User: A tryptophan sits on a helix of 5-formyltetrahydrofolate cyclo-ligase from Corynebacterium, in a site it shares with leucine- and proline-bearing loops. What does a nanobody need to bind there?

Target: MQQSDGASGGYDGAFGSHSAGNSIADHKKGYRRRIRRMRRELSDATLRAWDEQLVAQLVTAIDDIATTLQRTDDEPLVIATYLPVANEPGAHTPDGFIPSLLSALDERIPCRAVIPRVEDKRQLSWHPWSPDSLVTTSFGIREPDKRSTPAPFDNVDIAIVPALAYDLAGYRLGQGGGYYDRALAARQSSFFHAIGLVHPHEILPTVPHDDWDVQLTTVVTALGRHRFLGS

Starting nanobody: EVQLVESGGGLVQPGGSLTLSCAASGFDFRFYFMAWYRQAPGKKRELVAAIDPLGFADYMDSVKGRFTISRDNAKNSVYLQMNSLRAEDTAVYYCARIGIYENLKPSWGQGTLVTVSS

In silico complex, binder last:
């Protein structure tokens, strides 16, 4: 018998829809400002402790998803991930976020990573990651070499999708460019899964969203995984 | 190890006000969703209000405009200000650390009784 007394531990946004008083854009600016402020106030010690737990949480989530995929050969699992910087989730992983994640997964499943490069017109291209695949721009930013052959996003099995926040219905509050919403909307495969990625305090009851915003089904933080219930 | 201790319940007339308090310990309060639930006799426990770590709050429809949830992370406390109380608000009110993660079970306080009657 379940121990639920009608108040399940899986809070799923019971109050539902966002009610706008001002424009959606104005509300998004307010949320972004507060979240960025909180990120700046986090200590390095907190971020390091969280990032150790975050890798473990992602490994568990990816492993669970992989057991549901109908893989027909020994081809590597293709994971779209990102290069965290500053106070983003994963940026304080001692040996680097991508290397640590891939190393931990390799004990379970052959896998490889692709990472995004920002292109003109709010587009992303995806490029294979390896320890020496990055170049440094004149502003000190590390990114995939533009000359590298892009990997098709359609071949991605699992995408790690960073954001400033996720709500309990699976809507994402990004930095404001719409890059991931465009990439995810173009994806049409039953074998594709997306995992939202934020800090523990960045799962909110609701976030402002537009009709074209993509709704994810899973978010991971250092403290655990939340799955969004379908209707 | 996780402890949630409610206080502030009591008997109040319709239209009156009460403030409920919940003191939390045994976990890093700053980073968790907190909520107030209530359960009237013979009814299922229902979510009244929730507040996230950043202070964004949400409410059930019947209490919007009358109830305000708040938190004080420095005092590890969450509050429920209840105004314009009605007879149907009579219930045991529970403070909760919401289990929004699959691997995190909810934690509950012992409850505090609110009775609204003439």
């Amino acid at each position: 018998m379940q121990q639920s007394d009608g108040a399940s531990g899986g809070y799923d946004g019971a109050f539902g829809s966002h009610s706008a008083g001002n424009s959606i854009a104005d509300h998004k600016k307010g949320y972004r400002r507060r979240i960025r402020r909180m990120r700046r106030e986090l200590s390095d010690a907190t971020l390091r402790a969280w990032d150790e737990q975050l890798v473990a949480q992602l490994v568990t989530a990816i492993d669970d998803i992989a057991t549901t995929l109908q893989r027909t050969d020994d081809e590597p699992l293709v994971i779209a991930t990102y290069l965290p910087v500053a106070n983003e989730p994963g940026a304080h992983t001692p040996d680097g976020f991508i290397p640590s994640l891939l190393s931990a997964l390799d004990e379970r499943i052959p896998c490889r990573a692709v990472i995004p490069r920002v292109e003109d017109k709010r587009q992303l291209s995806w490029h294979p990651w390896s320890p020496d695949s990055l170049v440094t721009t004149s502003f000190g930013i590390r990114e995939p070499d533009k000359r590298s052959t892009p990997a098709p996003f359609d071949n991605v099995d699992i995408a790690i999708v960073p954001a400033l926040a996720y709500d309990l219905a699976g809507y994402r509050l990004g930095q404001g460019g719409g890059y991931y919403d465009r990439a995810l909307a173009a994806r049409q495969s039953s074998f594709f899964h997306a995992i939202g990625l934020v800090h523990p305090h960045e799962i909110l009851p609701t976030v402002p969203h537009d009709d074209w915003d993509v709704q994810l089904t899973t978010v991971v933080t250092a403290l655990g995984r939340h799955r969004f219930l379908g209707s | 190890e996780v402890q949630l201790v409610e206080s502030g319940g009591g008997l109040v007339q319709p239209g009156g006000s009460l403030t409920l308090s919940c003191a939390a310990s045994g976990f890093d309060f700053r980073f968790y969703f907190m909520a107030w639930y209530r359960q009237a006799p013979g009814k299922k426990r229902e979510l009244v209000a929730a507040i996230d770590p950043l202070g964004f709050a949400d409410y059930m429809d019947s209490v919007k405009g009358r109830f305000t949830i708040s938190r004080d992370n420095a005092k590890n406390s969450v509050y429920l200000q209840m105004n314009s109380l009605r007879a149907e608000d009579t219930a045991v009110y529970y403070c909760a650390r919401i289990g929004i993660y699959e691997n995190l079970k909810p934690s509950w306080g012992q409850g505090t009784l609110v009775t609204v009657s003439s």

Expert: Every structure and binding outcome here is computed rather than measured. Numbering runs sequentially along each chain, without an antibody scheme. Each variant alters the incumbent, the best binder so far, and is compared with it.

User: In CDR1, p.Phe31Trp: good idea or bad idea for binding?

Expert: Good idea: predicted affinity rises, making this the incumbent. Both rings touch target Leu42, Trp50 and His201, though the pose shifts and the Met38 contact goes. The broader indole may cover this patch better.

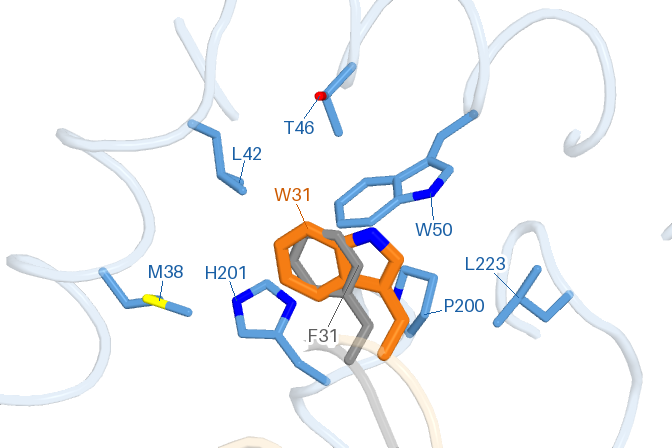
p.Phe31Trp, with the old side chain gray, the new orange, and target residues including Leu42, Trp50 and His201 blue. These views use one predicted model apiece and draw its polar contacts as dashes; some don't hold up in repeat predictions, and the text doesn't count them.

User: Does p.Phe33Trp retain less affinity than the incumbent?

Expert: No, predicted affinity is about the same, so Phe33 stays. Tryptophan keeps target Leu168, Leu204 and Pro205, and trades packing against Ile203 for a hydrogen bond to its backbone, apparently an even exchange.

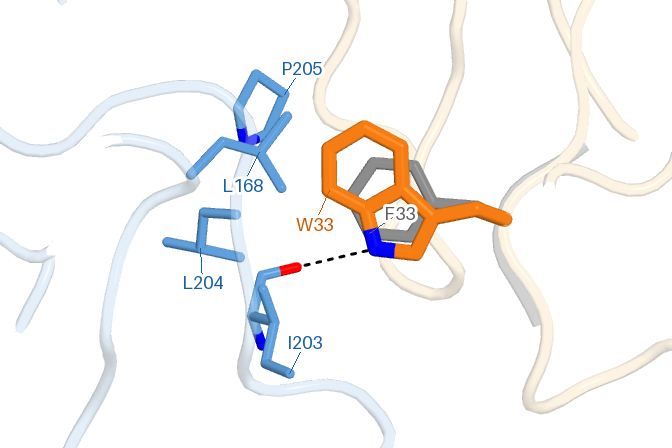
p.Phe33Trp beside target Leu168, Ile203, Leu204 and Pro205.

User: Estimate whether p.Asp52Val, in CDR2, improves, impairs or maintains binding.

Expert: It is predicted to improve binding and is carried forward. Aspartate touches target Pro205; valine also reaches Leu204 as the pose adjusts. Removing a charge from this nonpolar surface plausibly helps.

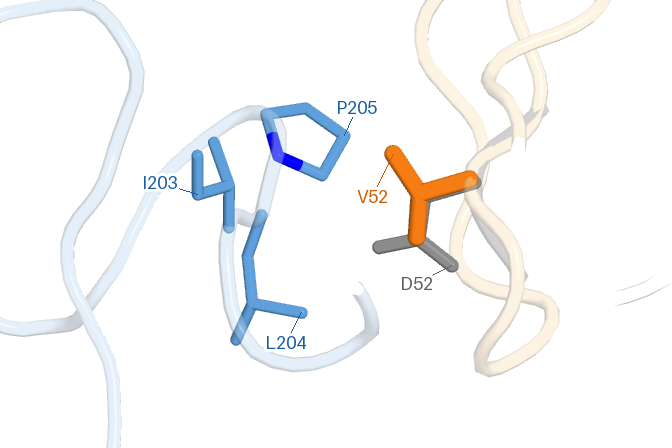
p.Asp52Val beside target Leu204 and Pro205.

User: Suppose p.Ile100Asp enters CDR3. What happens?

Expert: Predicted binding weakens sharply, so Ile100 stays. It rests against target Ile203 and hydrogen-bonds through backbone to His226. The variant cannot be placed reliably, so a penalty for charge beside Ile203 is only an inference.

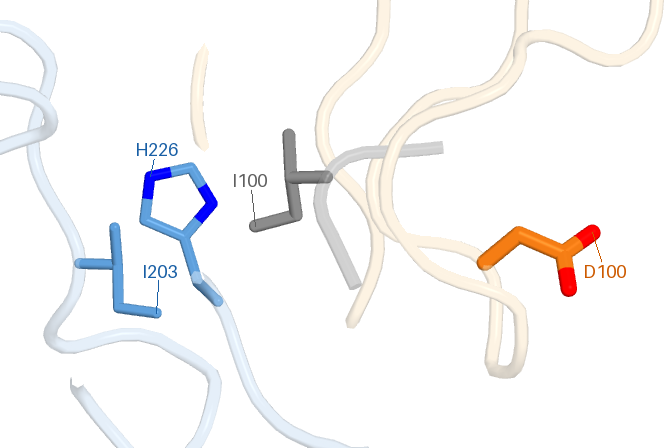
p.Ile100Asp laid onto the incumbent's pose, near target Ile203 and His226.

User: Is p.Pro53Ala a good or bad idea?

Expert: Bad; predicted binding drops, and Pro53 stays. Its ring lies against target His201, which the smaller alanine only grazes.

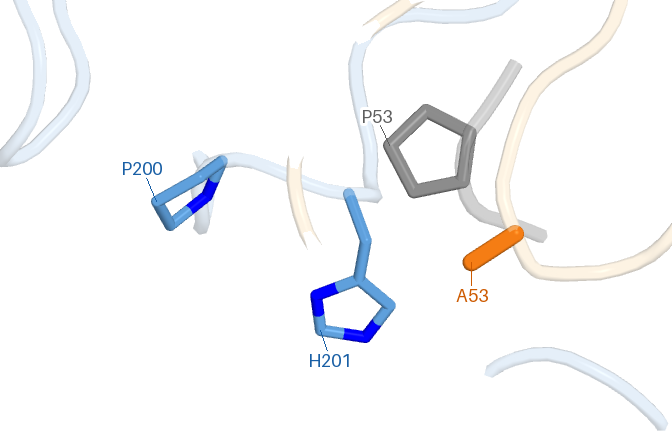
p.Pro53Ala beside target Pro200 and His201.

User: Does p.Trp31Ile retain less affinity?

Expert: Yes, less is predicted, so Trp31 remains. Isoleucine keeps target Trp50 but exchanges Leu42 and His201 for Pro200 and Leu223 in a shifted pose. A compact branched chain seems a poor replacement for a broad ring.

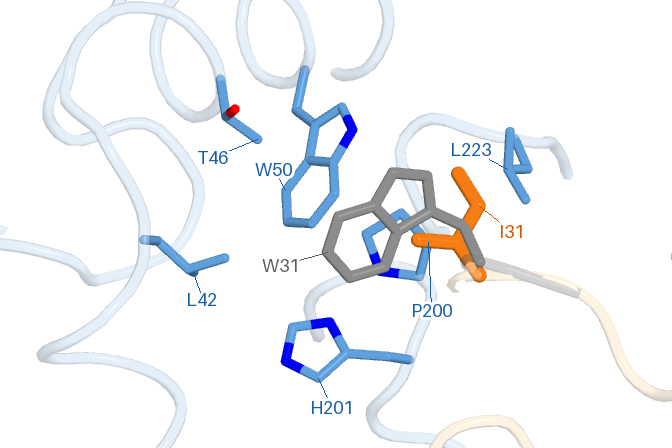
p.Trp31Ile among target Leu42, Trp50, Pro200, His201 and Leu223.

User: What is your estimate for p.Trp31Met + p.Leu54Met?

Expert: The pair is expected to impair binding and is dropped. Met31 loses target Leu42 and gains Pro200. Met54 keeps leucine's partners, target Met38 and Leu204, and adds Arg34, Ile35 and His201. Losing the indole may outweigh that extra reach, but neither substitution is isolated.

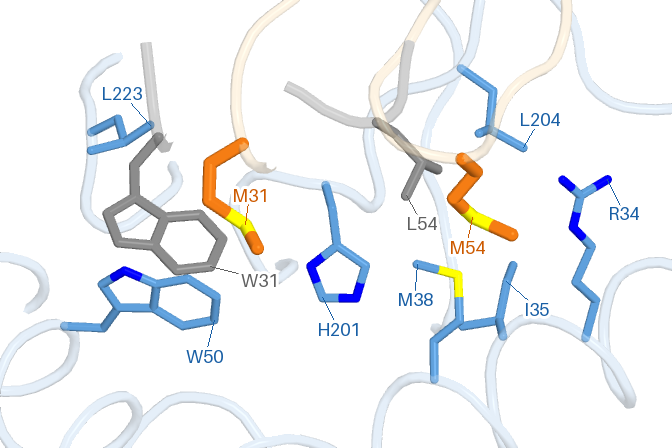
p.Trp31Met + p.Leu54Met near target Arg34, Met38, Trp50 and His201.

User: Suppose the binder takes p.Val52Ser + p.Phe56Tyr. What follows?

Expert: Modelled binding improves, and both join the incumbent. Ser52 keeps target Leu204 but releases Pro205, while binder Phe33 regains both as the pose moves. The ring at 56 trades target Phe15 for Tyr31, keeping Arg34, Leu204 and Pro205. Its hydroxyl may suit those partly polar surroundings, though the credit belongs to the pair.

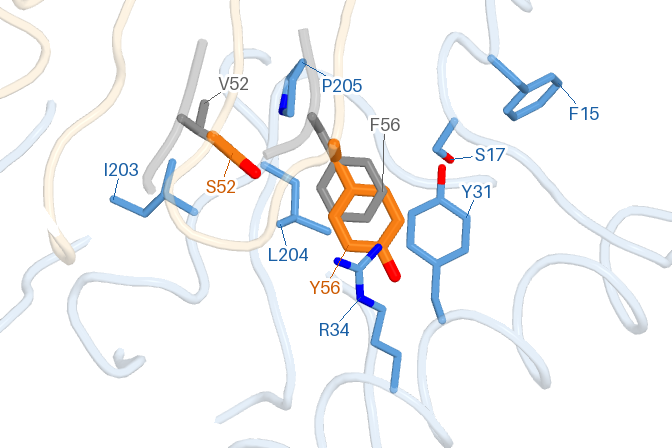
p.Val52Ser + p.Phe56Tyr near target Tyr31, Arg34, Leu204 and Pro205.

User: p.Tyr32Phe + p.Leu54Met: good idea or bad?

Expert: Neither; predicted binding holds steady, and the incumbent stands. Either ring at 32 meets target Leu223. Met54 adds packing against target Arg34 and Ile35, without evident benefit to the pair.

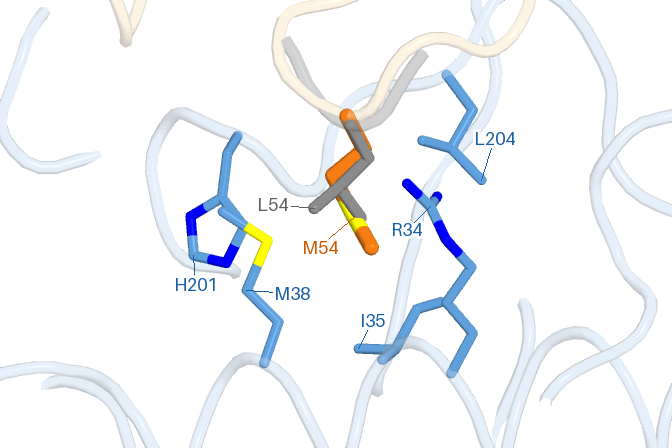
p.Leu54Met beside target Arg34, Ile35 and Met38.

User: Does p.Ser52Phe + p.Pro53Asn retain less affinity?

Expert: Yes, computed affinity falls, and neither is kept. Asn53 still touches target His201. Phe52 spreads from target Leu204 onto Leu168 and Pro205, while binder Phe33 loses those same partners. The rings may compete for space, although losing proline's rigidity could also matter.

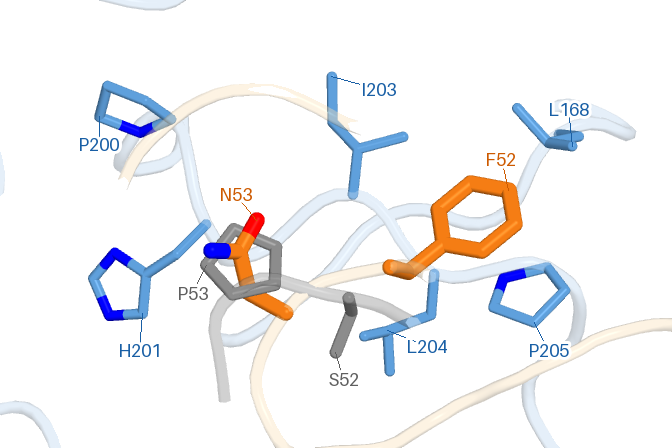
p.Ser52Phe + p.Pro53Asn near target Leu168, His201, Leu204 and Pro205.

User: Estimate the effect of p.Tyr56Lys.

Expert: It is predicted to impair binding severely, so Tyr56 stays. Lysine keeps target Tyr31 and Pro205 but loses Arg34 and Leu204. It lacks a flat packing face, and the arginine may repel its positive charge.

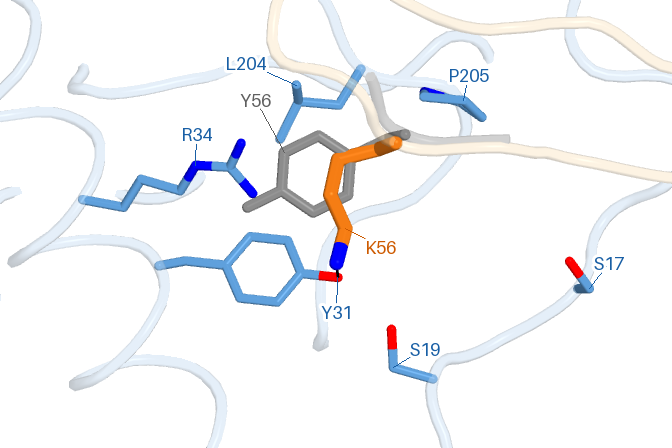
p.Tyr56Lys among target Tyr31, Arg34, Leu204 and Pro205.

User: Suppose p.Asp58Leu + p.Tyr101Arg goes in. What happens?

Expert: Predicted binding is far weaker, and both are dropped. Binder Asp58 touches target Pro205, while binder Tyr101 nestles among target Ile203, Leu223, Gly224 and Arg225 and hydrogen-bonds to Thr221. Arginine may fit poorly there, but without a dependable pose the cause stays open.

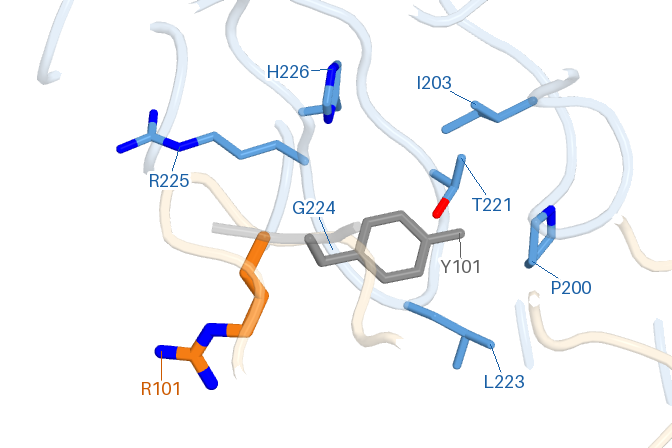
p.Tyr101Arg near target Ile203, Thr221 and Arg225.

User: Good or bad idea: p.Tyr32Asn + p.Tyr101Phe?

Expert: Bad; modelled binding drops, so both tyrosines stay. Asn32 loses hold of target Leu223. Phe101 preserves the ring's packing but lacks the hydroxyl that bonds to target Thr221. Either loss could contribute.

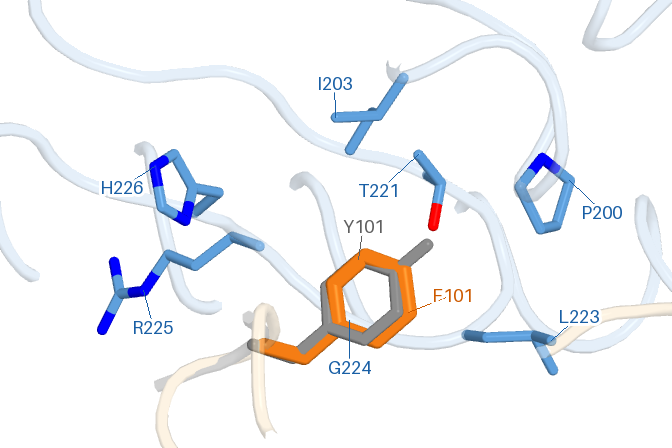
p.Tyr101Phe near target Ile203, Thr221 and Leu223.

User: Does p.Tyr59Thr retain less affinity?

Expert: No, about the same is predicted, and the incumbent stands. Neither side chain at this CDR2 position touches the target consistently, which may explain the tolerance.

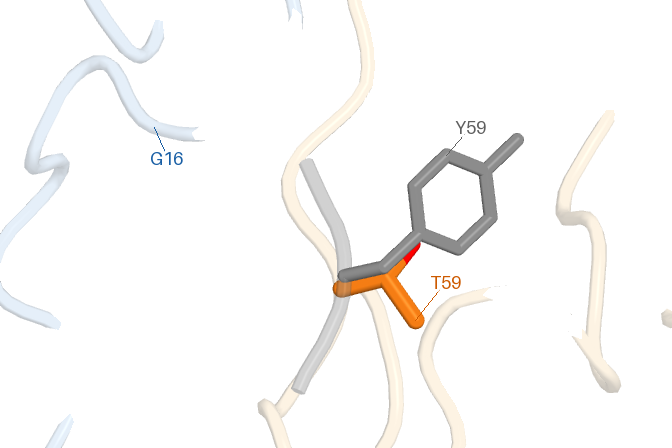
p.Tyr59Thr with target Gly16.

User: Does p.Ser52Ala improve, impair or maintain binding?

Expert: It is expected to maintain it, so Ser52 stays. Alanine keeps target Leu204 and adds Pro205. Serine's hydroxyl appears dispensable.

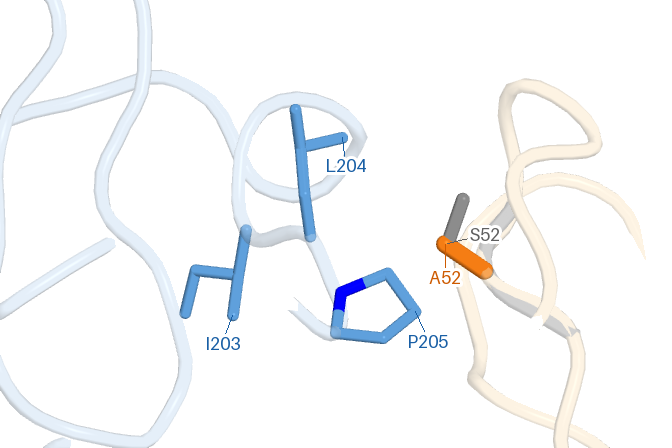
p.Ser52Ala beside target Leu204 and Pro205.

User: What happens if p.Ser52Arg + p.Tyr56Lys is introduced?

Expert: Predicted binding falls steeply, and neither is kept. The incumbent's residues both touch target Leu204; the variant has no trustworthy pose to compare. Lys56 is already very costly alone, so arginine's share is unknown.

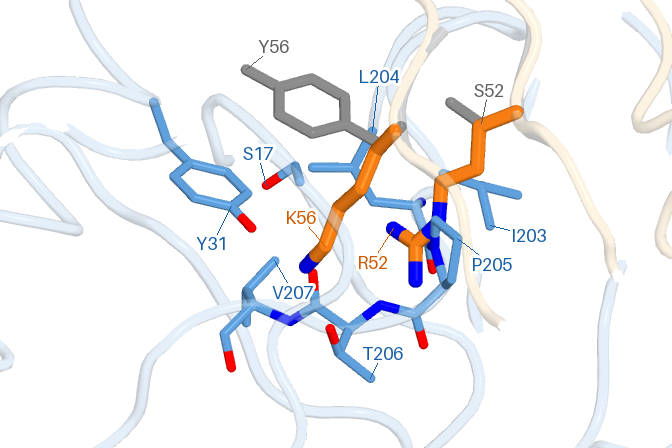
p.Ser52Arg + p.Tyr56Lys laid onto the incumbent's pose, near target Tyr31, Leu204 and Pro205.

User: And p.Tyr32Asn alone: good idea or bad?

Expert: Bad; predicted binding drops, and Tyr32 stays. The short, polar asparagine gives up target Leu223, and a new contact between binder Ile100 and target Leu168 apparently fails to compensate. This could account for the earlier result with p.Tyr101Phe, leaving that hydroxyl's value unsettled.

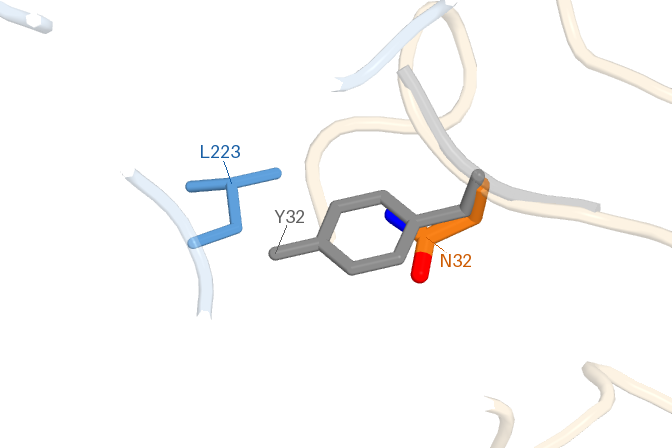
p.Tyr32Asn beside target Leu223.

User: Which design comes out best overall?

Expert: The one carrying p.Phe31Trp + p.Asp52Ser + p.Phe56Tyr, which has a confidently modelled interface and is predicted to bind far better than the start.

Its sequence: EVQLVESGGGLVQPGGSLTLSCAASGFDFRWYFMAWYRQAPGKKRELVAAISPLGYADYMDSVKGRFTISRDNAKNSVYLQMNSLRAEDTAVYYCARIGIYENLKPSWGQGTLVTVSS

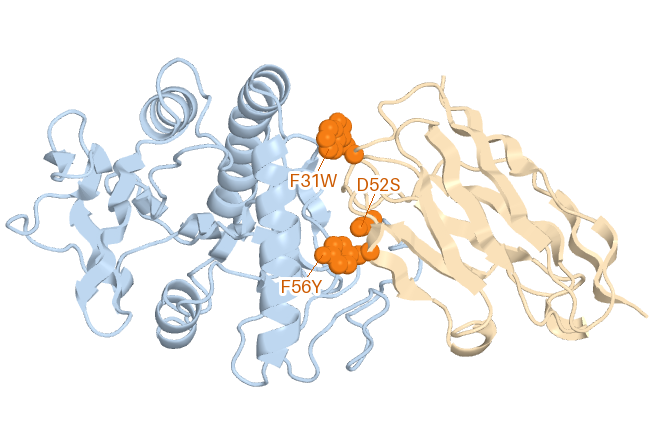
The whole complex, target pale blue and binder pale orange, with side chains that differ from the start as orange spheres.

User: What does this target want from a binder?

Expert: The predictions favor aromatic rings on its largely nonpolar patches. In CDR1, that means tryptophan at 31 against target Leu42, Trp50 and His201, a ring at 32 on target Leu223, and phenylalanine or tryptophan at 33 by target Leu168.

In CDR2, they favor a small, uncharged residue at 52 beside target Leu204, proline at 53 against target His201, and an aromatic such as tyrosine at 56 by target Tyr31 and Arg34. Binder positions 54 and 59 appear more forgiving.

In CDR3, they favor keeping Ile100 and Tyr101 against target Ile203. Binder Glu102 forms modelled salt bridges with target Arg225 and Arg227, though no variant tests them.

They argue against aspartate at 52 or 100, lysine at 56, and giving up the rings at 31 or 32. Bulk at 52 and arginine at 101 also look unfavorable, though that evidence comes only from paired substitutions.